Shaping a nanobody against a Paracoccus response regulator

How can a binder cover a patch of alanine, leucine and proline while accommodating the charged side chains around it? This site on a Paracoccus response regulator poses that problem across helix, strand and loop. Every structure and outcome here is a model's prediction, not a measurement.

Target sequence: MMYRIMIVEDEYWTAMHLANEARDRRAIVLGPISSIEKAVKFLEGPEPPDVAILDIQLRFDEVFPLADMMREARIPFIFATGYEPEDLPERFSDVPHFVKPFMGGECIEAVLDLAAAKRAAE

Starting nanobody: QVQLVESGGGLVQAGGSLRLSCAASGRTLSVYSMAWFRQAPGKEREFVAAVKWNGKTDYADSVKGRFTISRDNAKNTVFLQMNSLKPEDTAVYYCAAKIAGLRPDWGDGADYWGQGTQVTVSS

Folding the sequences together gives this model.
């Protein structure tokens, strides 16, 4: 069964690269989405993502409420950002973090591993 | 379907050392945060040490400087090196795993628990 990866990223080339890497690994891409509002609508919709990649460069203070919503929904996610782990709120210190520049394939592989781990725990 | 199996427990005199191992089967540990807990008779289970997905560690105050947690993702194994053991360290030690990022702290429990291994420290 294919995993549904939500990609929240507003930089076009990064978004397309992550989407292509995901599709090459036979995942379904939700997005890329460039707004927090649209990401929330996917979470509240009938077929939520299995896993997400969140770029906190969109709006730093808006991405963390989205991450809180994903945790509440028990949807695993990673941060893909220019920020170091020490710059993140402590409540997210255990969230996997890829600091730009990163290899898109490694990011997608980590995200797919998280999706698989979540499905196995259910 | 991760199964965690602890080993390395036993009887040791105060001041001695033991190394506990937690072997995982079913899935790789690379996307889990791992921890050791312990439970002495008549007491509540307590946190001992954790190692996060990114390798960062955390320890209970009672074991800092004496215990070291580590992980070897290639061997799918987590270790707890216990030095300068005290009778108060006597307990059943449990390995635990949680999916990285989903639980804010260990107080909400873990996704998987091992069966435990007994450590007994004699005076």
């Amino acid at each position: 069964m294919m995993y549904r990866i939500m990609i929240v990223e507003d930089e076009y080339w990064t978004a397309m690269h992550l989407a292509n890497e995901a599709r090459d690994r036979r995942a379904i891409v939700l997005g890329p989405i460039s707004s927090i509002e649209k990401a929330v609508k996917f979470l509240e919709g009938p077929e939520p993502p299995d896993v997400a990649i969140l770029d906190i460069q969109l709006r730093f203070d808006e991405v963390f409420p989205l991450a809180d919503m994903m945790r509440e929904a028990r949807i695993p996610f990673i941060f893909a950002t220019g920020y170091e782990p020490e710059d993140l709120p402590e409540r997210f210190s255990d969230v996997p973090h890829f600091v730009k520049p990163f290899m898109g394939g490694e990011c997608i592989e980590a995200v797919l591993d998280l999706a698989a781990a979540k499905r196995a725990a259910e | 379907q991760v199964q965690l199996v602890e080993s390395g427990g036993g009887l040791v005199q105060a001041g001695g050392s033991l190394r506990l191992s937690c072997a995982a089967s079913g899935r790789t540990l690379s996307v889990y945060s791992m921890a050791w807990f312990r439970q002495a008779p008549g007491k509540e289970r307590e946190f001992v040490a954790a190692v996060k997905w990114n390798g960062k560690t955390d320890y209970a105050d009672s074991v800092k400087g004496r215990f070291t947690i580590s992980r070897d993702n290639a061997k799918n194994t987590v270790f707890l090196q216990m030095n300068s053991l005290k009778p108060e360290d006597t307990a059943v030690y449990y390995c635990a795993a949680k999916i990285a990022g989903l639980r804010p702290d260990w107080g909400d429990g873990a996704d998987y628990w091992g069966q435990g291994t007994q450590v007994t420290v004699s005076s």

Numbering is sequential along each chain, not an antibody scheme. Substitutions are always in the nanobody, whose binding loops are CDR1, CDR2 and CDR3. Each design is built on and compared with the baseline, the best design so far.

1. What happens with Trp53 to Tyr in CDR2, plus Leu102 to Gln, Arg103 to Lys and Tyr112 to Ile in CDR3? Predicted affinity is about the same, so the baseline stays. Gln102 keeps target Pro76 but gives up leucine's packing against target Arg74, Ile75 and Lys118, while Tyr53 adds target Val95. Gains and losses may cancel.

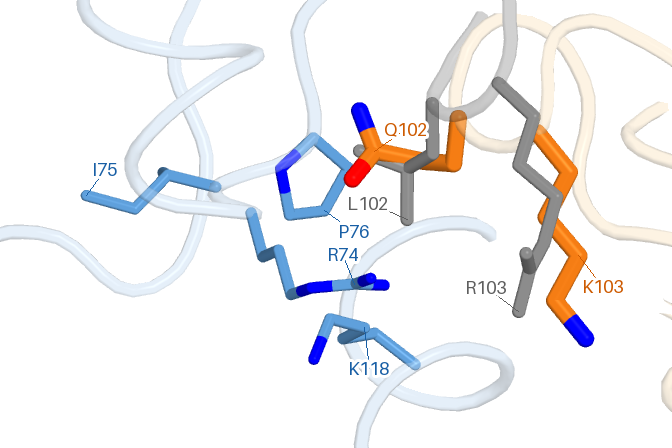
Leu102 to Gln and Arg103 to Lys, old side chains gray and new orange, with target Arg74, Pro76 and Lys118 in blue. The close-ups each come from a single predicted structure, whose polar contacts are dashed; only those that persist from model to model count as bonds in the text.

2. How does Ser30 to Lys in CDR1 fare with Ile99 to Trp, Ala100 to Met and Tyr112 to Leu in CDR3? The design is far less likely to bind, by the model, and has no reliable placement. Ile99 normally rests on target Ala117 and Lys118, and Ala100 on target Pro96, where larger side chains may not fit.

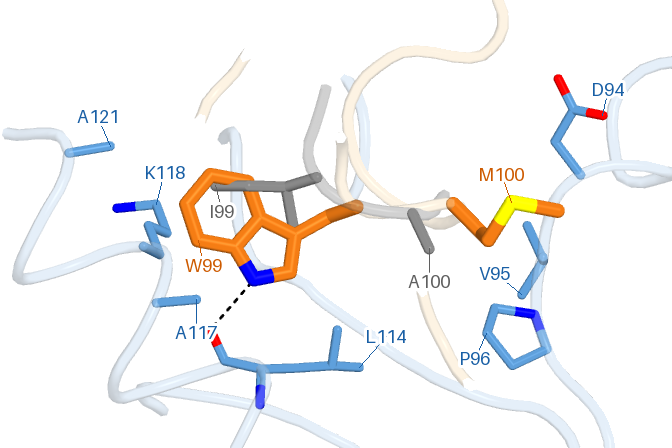
Ile99 to Trp and Ala100 to Met, near target Pro96, Ala117 and Lys118.

3. What about Ser30 to Asn, Tyr32 to Ile, Lys52 to His and Ala100 to Glu, spanning all three loops? Predicted affinity is much lower, and the binding geometry is uncertain. Possible causes include disturbing Tyr32's packing on target Ala117, losing Lys52's hydrogen bond to target Ser93, or putting a charge against nonpolar target Pro96.

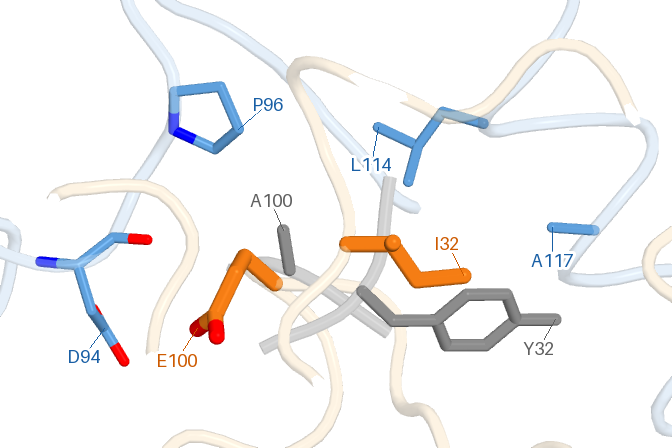
Ala100 to Glu and Tyr32 to Ile, near target Asp94, Pro96 and Ala117.

4. What follows from Arg103 to Gln and Tyr112 to Asn in CDR3? The modelled interface improves, and both substitutions enter the baseline. Arg103 sits near target Arg74, another positive charge, whereas neutral Gln103 only grazes it. Since Asn112 loses tyrosine's contact with target Ala121, relief of repulsion is the likelier explanation.

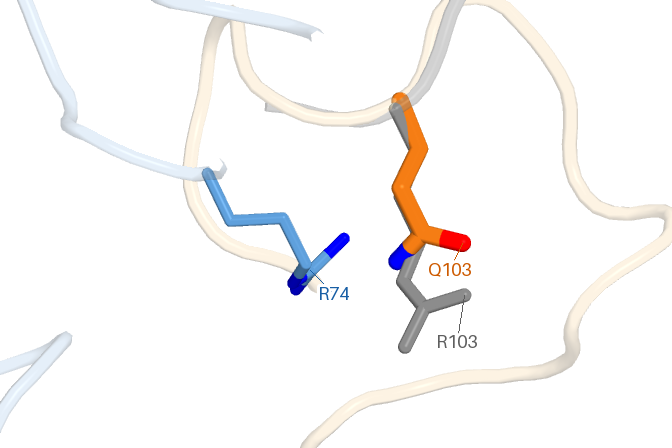
Arg103 to Gln, beside target Arg74.

5. How does Lys56 to Arg in CDR2 combine with Ile99 to Ala and Ala100 to Val? The set is computed to be strongly unfavorable, with no dependable pose. Alanine offers less surface to target Ala117 and Lys118, while branched valine may crowd target Pro96.

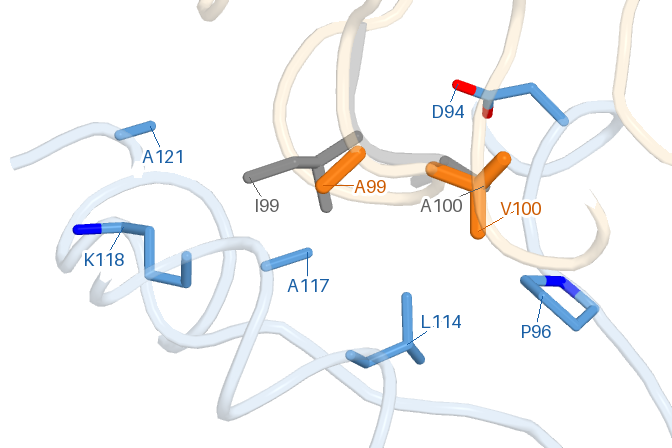
Ala100 to Val and Ile99 to Ala, near target Pro96, Ala117 and Lys118.

6. What if Arg27 to Lys in CDR1 accompanies Ile99 to Glu and Leu102 to Trp? A much weaker binder is expected, and the model cannot place it confidently. Glutamate may be costly to bury against target Ala117, and tryptophan may overfill leucine's space beside target Pro76.

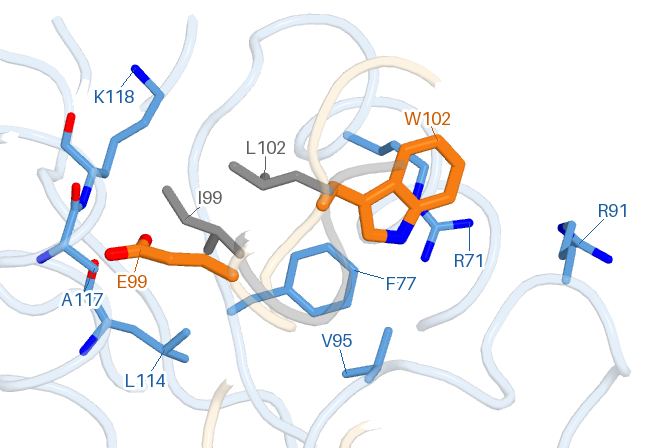
Leu102 to Trp and Ile99 to Glu, laid onto the earlier pose, near target Phe77, Ala117 and Lys118.

7. What comes of Arg27 to Tyr and Val31 to Tyr in CDR1, with Gly107 to Asp and Asn112 to Val in CDR3? Predicted affinity is much higher, making this the baseline. Tyr27 adds a hydrogen bond to target Asp113, Tyr31 extends valine's packing to target Pro96 and Ala110, and Val112 reaches target Ala121. Asp107 makes no lasting contact, so broader coverage of the helix probably explains the gain.

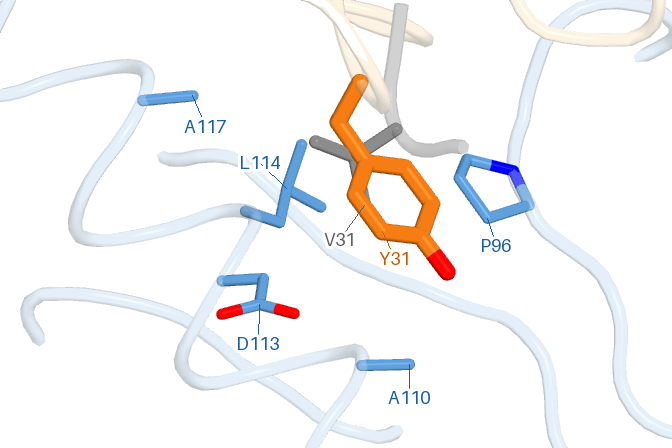
Val31 to Tyr, among target Pro96, Ala110, Asp113 and Leu114.

8. What do Tyr32 to Thr in CDR1 and Pro104 to Ala in CDR3 do? The modelled interface deteriorates sharply. Tyr32 lies against target Ala117 and Ala121 and hydrogen-bonds to the former's backbone, while the shorter threonine holds neither. Pro104 only brushes the target, though removing its rigid ring may also loosen the loop.

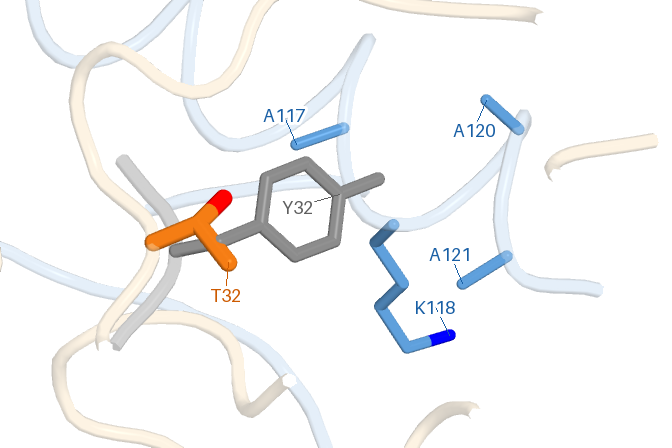
Tyr32 to Thr, beside target Ala117 and Ala121.

9. How about Tyr32 to Glu with Leu102 to Ile, Gln103 to Leu and Asp111 to Gly in CDR3? Binding is far less likely, by the model, which finds no trustworthy arrangement. The design removes both Tyr32's ring and the charge that pairs Asp111 with target Arg74, and either loss could matter.

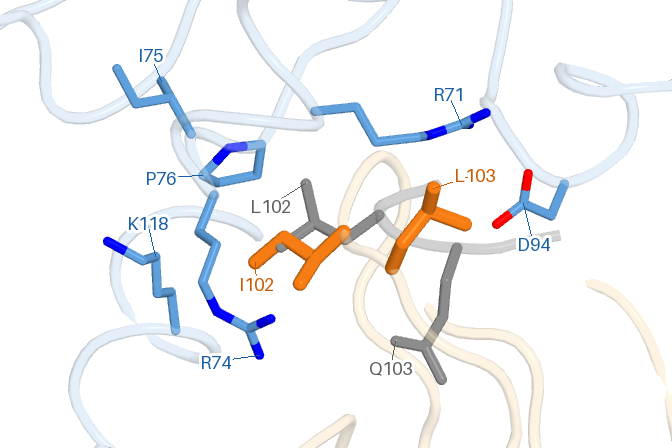
Leu102 to Ile and Gln103 to Leu, near target Arg74, Pro76 and Asp94.

10. Where do Tyr27 to Arg, Leu102 to Ile and Pro104 to Asn lead? Predicted affinity is far lower, with the pose unresolved. The tyrosine that bonds to target Asp113 is gone, and isoleucine, branching nearer the backbone than leucine, may sit poorly against target Pro76.

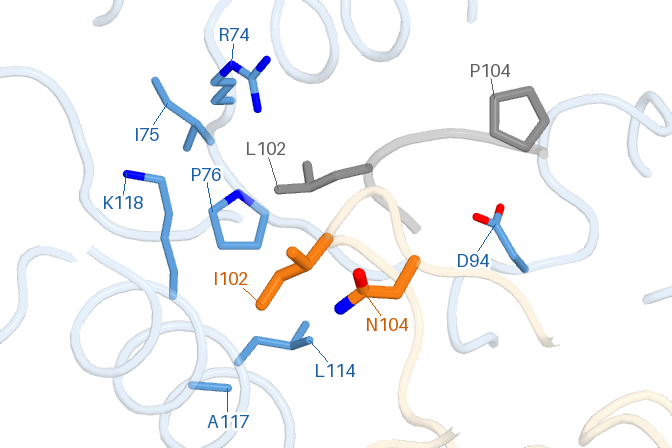
Leu102 to Ile and Pro104 to Asn, near target Arg74, Pro76 and Lys118.

11. What is the effect of Tyr27 to Leu, Tyr31 to Val and Val112 to Leu? A stronger binder is expected, and it becomes the baseline. Leu27 and Val31 touch the target only lightly, but Thr28 gains hydrogen bonds to target Asp113, and Tyr32 switches its bond from the backbone of target Ala117 to that of Asp113. Leu112 keeps target Ala121. Smaller side chains may let CDR1 settle differently along the helix.

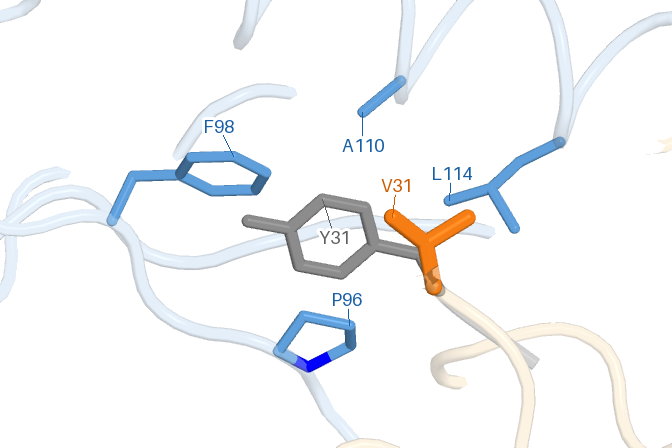
Tyr31 to Val, with the old binder laid onto the new pose, near target Pro96, Phe98, Ala110 and Leu114.

12. How do Leu27 to Val, Leu102 to Phe and Leu112 to Val perform? They are computed to be very unfavorable, leaving no credible placement. Phenylalanine may crowd leucine's seat between target Arg74 and Lys118, and valine may now fall short of target Ala121, but the cause is unclear.

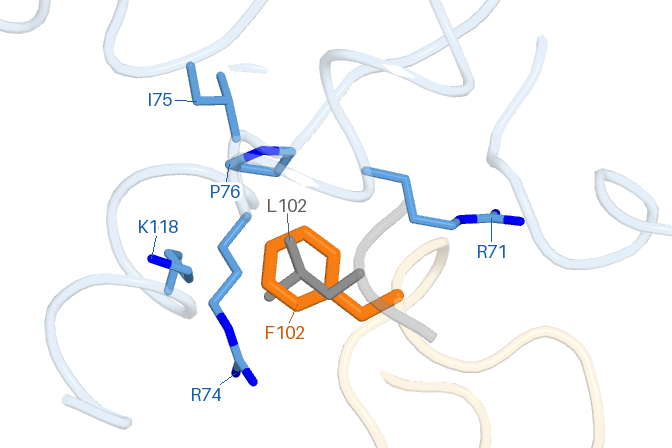
Leu102 to Phe, among target Arg74, Ile75, Pro76 and Lys118.

13. What results from Tyr32 to Ser, with Gly101 to Ser and Leu112 to Val in CDR3? The modelled interface deteriorates greatly. Ser101 gains contacts with target Phe77 and Val95 but loses glycine's backbone bond to target Asp94. Ser32 and Val112 both let go of the target helix, which probably outweighs those gains.

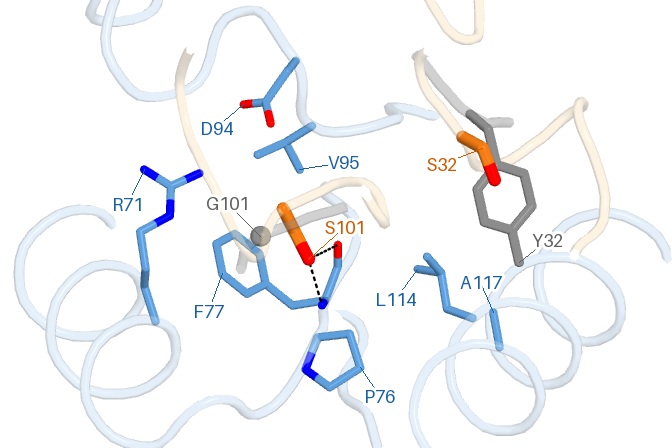
Gly101 to Ser and Tyr32 to Ser, near target Phe77, Asp94 and Ala117.

14. What about pairing Tyr32 to Met with Leu102 to Tyr? Predicted affinity is much lower. Met32 still meets target Ala117 but lacks the hydroxyl that bonds to target Asp113. Tyr102 adds hydrogen bonds to target Arg71 and Arg74, yet Ala100 loses its backbone bond to target Phe77, suggesting that CDR3 shifts.

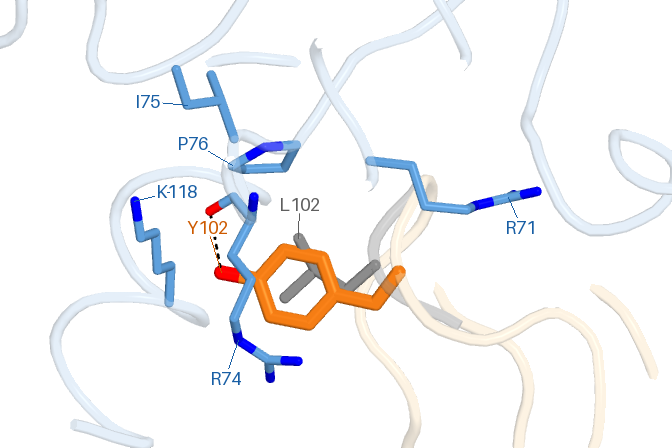
Leu102 to Tyr, near target Arg71, Arg74 and Pro76.

15. What changes with Ile99 to Asp and Leu112 to Tyr? By the model, this design is much less likely to bind, and its position is uncertain. Ile99 nestles among target Pro76, Leu114, Ala117 and Lys118, where aspartate would probably pay heavily for shedding water. Tyr112 is less suspect, since the starting design accommodates it.

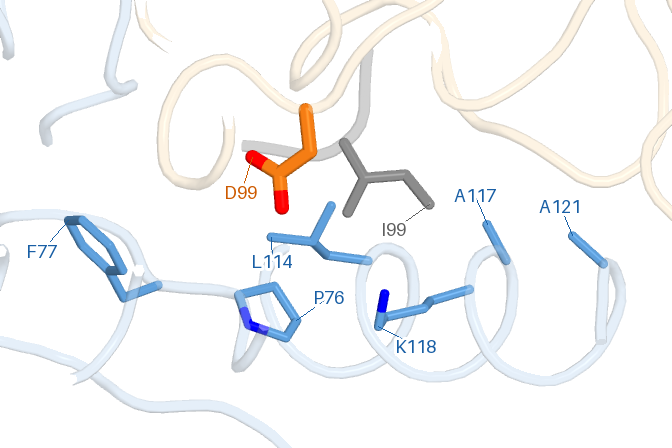
Ile99 to Asp, among target Pro76, Leu114, Ala117 and Lys118.

16. How does Lys52 to Leu in CDR2 fare with Leu102 to Phe? A weaker binder is expected, so the baseline stands. Leu52 cannot make lysine's salt bridge to target Glu90 or its hydrogen bond to target Ser93. Phe102 keeps leucine's partners, which points toward the lost polar contacts, although Ile99 and Pro104 also lose some packing.

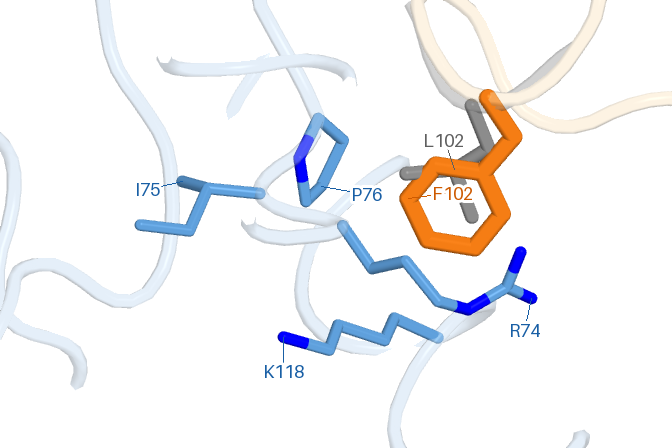
Leu102 to Phe, beside target Arg74, Ile75, Pro76 and Lys118.

The best overall is design 11, with far higher predicted affinity than the start. It carries Arg27 to Leu, Arg103 to Gln, Gly107 to Asp and Tyr112 to Leu.

Final sequence: QVQLVESGGGLVQAGGSLRLSCAASGLTLSVYSMAWFRQAPGKEREFVAAVKWNGKTDYADSVKGRFTISRDNAKNTVFLQMNSLKPEDTAVYYCAAKIAGLQPDWDDGADLWGQGTQVTVSS

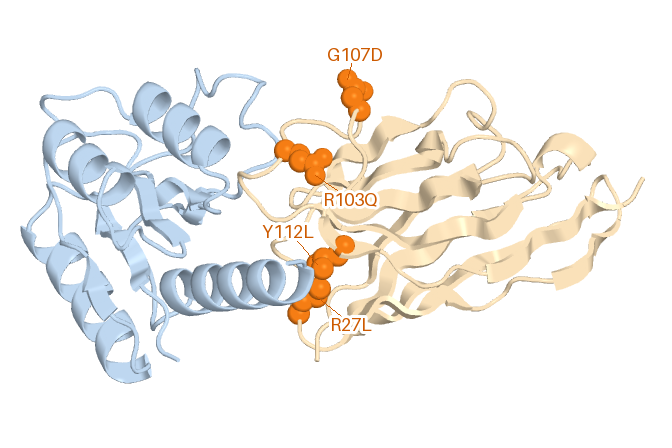
The final complex, target pale blue and binder pale orange, with side chains that differ from the start as orange spheres.

The predictions favor a nonpolar CDR3 core, with Ile99 against the target helix, small Ala100 and Gly101 offering backbone hydrogen bonds, and Leu102 over target Pro76. Around it they favor matched polar groups: Thr28 and Tyr32 at target Asp113, Lys52 at target Glu90 and Ser93, and Asp111 at target Arg74. Trp53 covers target Pro96 and its neighbors, and Leu112 meets target Ala121.

They argue against charge or extra bulk at binder positions 99 and 100, shrinking Ile99, replacing Tyr32, and a positive residue at 103. Designs with an aromatic residue or isoleucine at 102 all have lower predicted affinity, whereas the one with glutamine holds level. Because every design combines substitutions, these preferences remain inferences.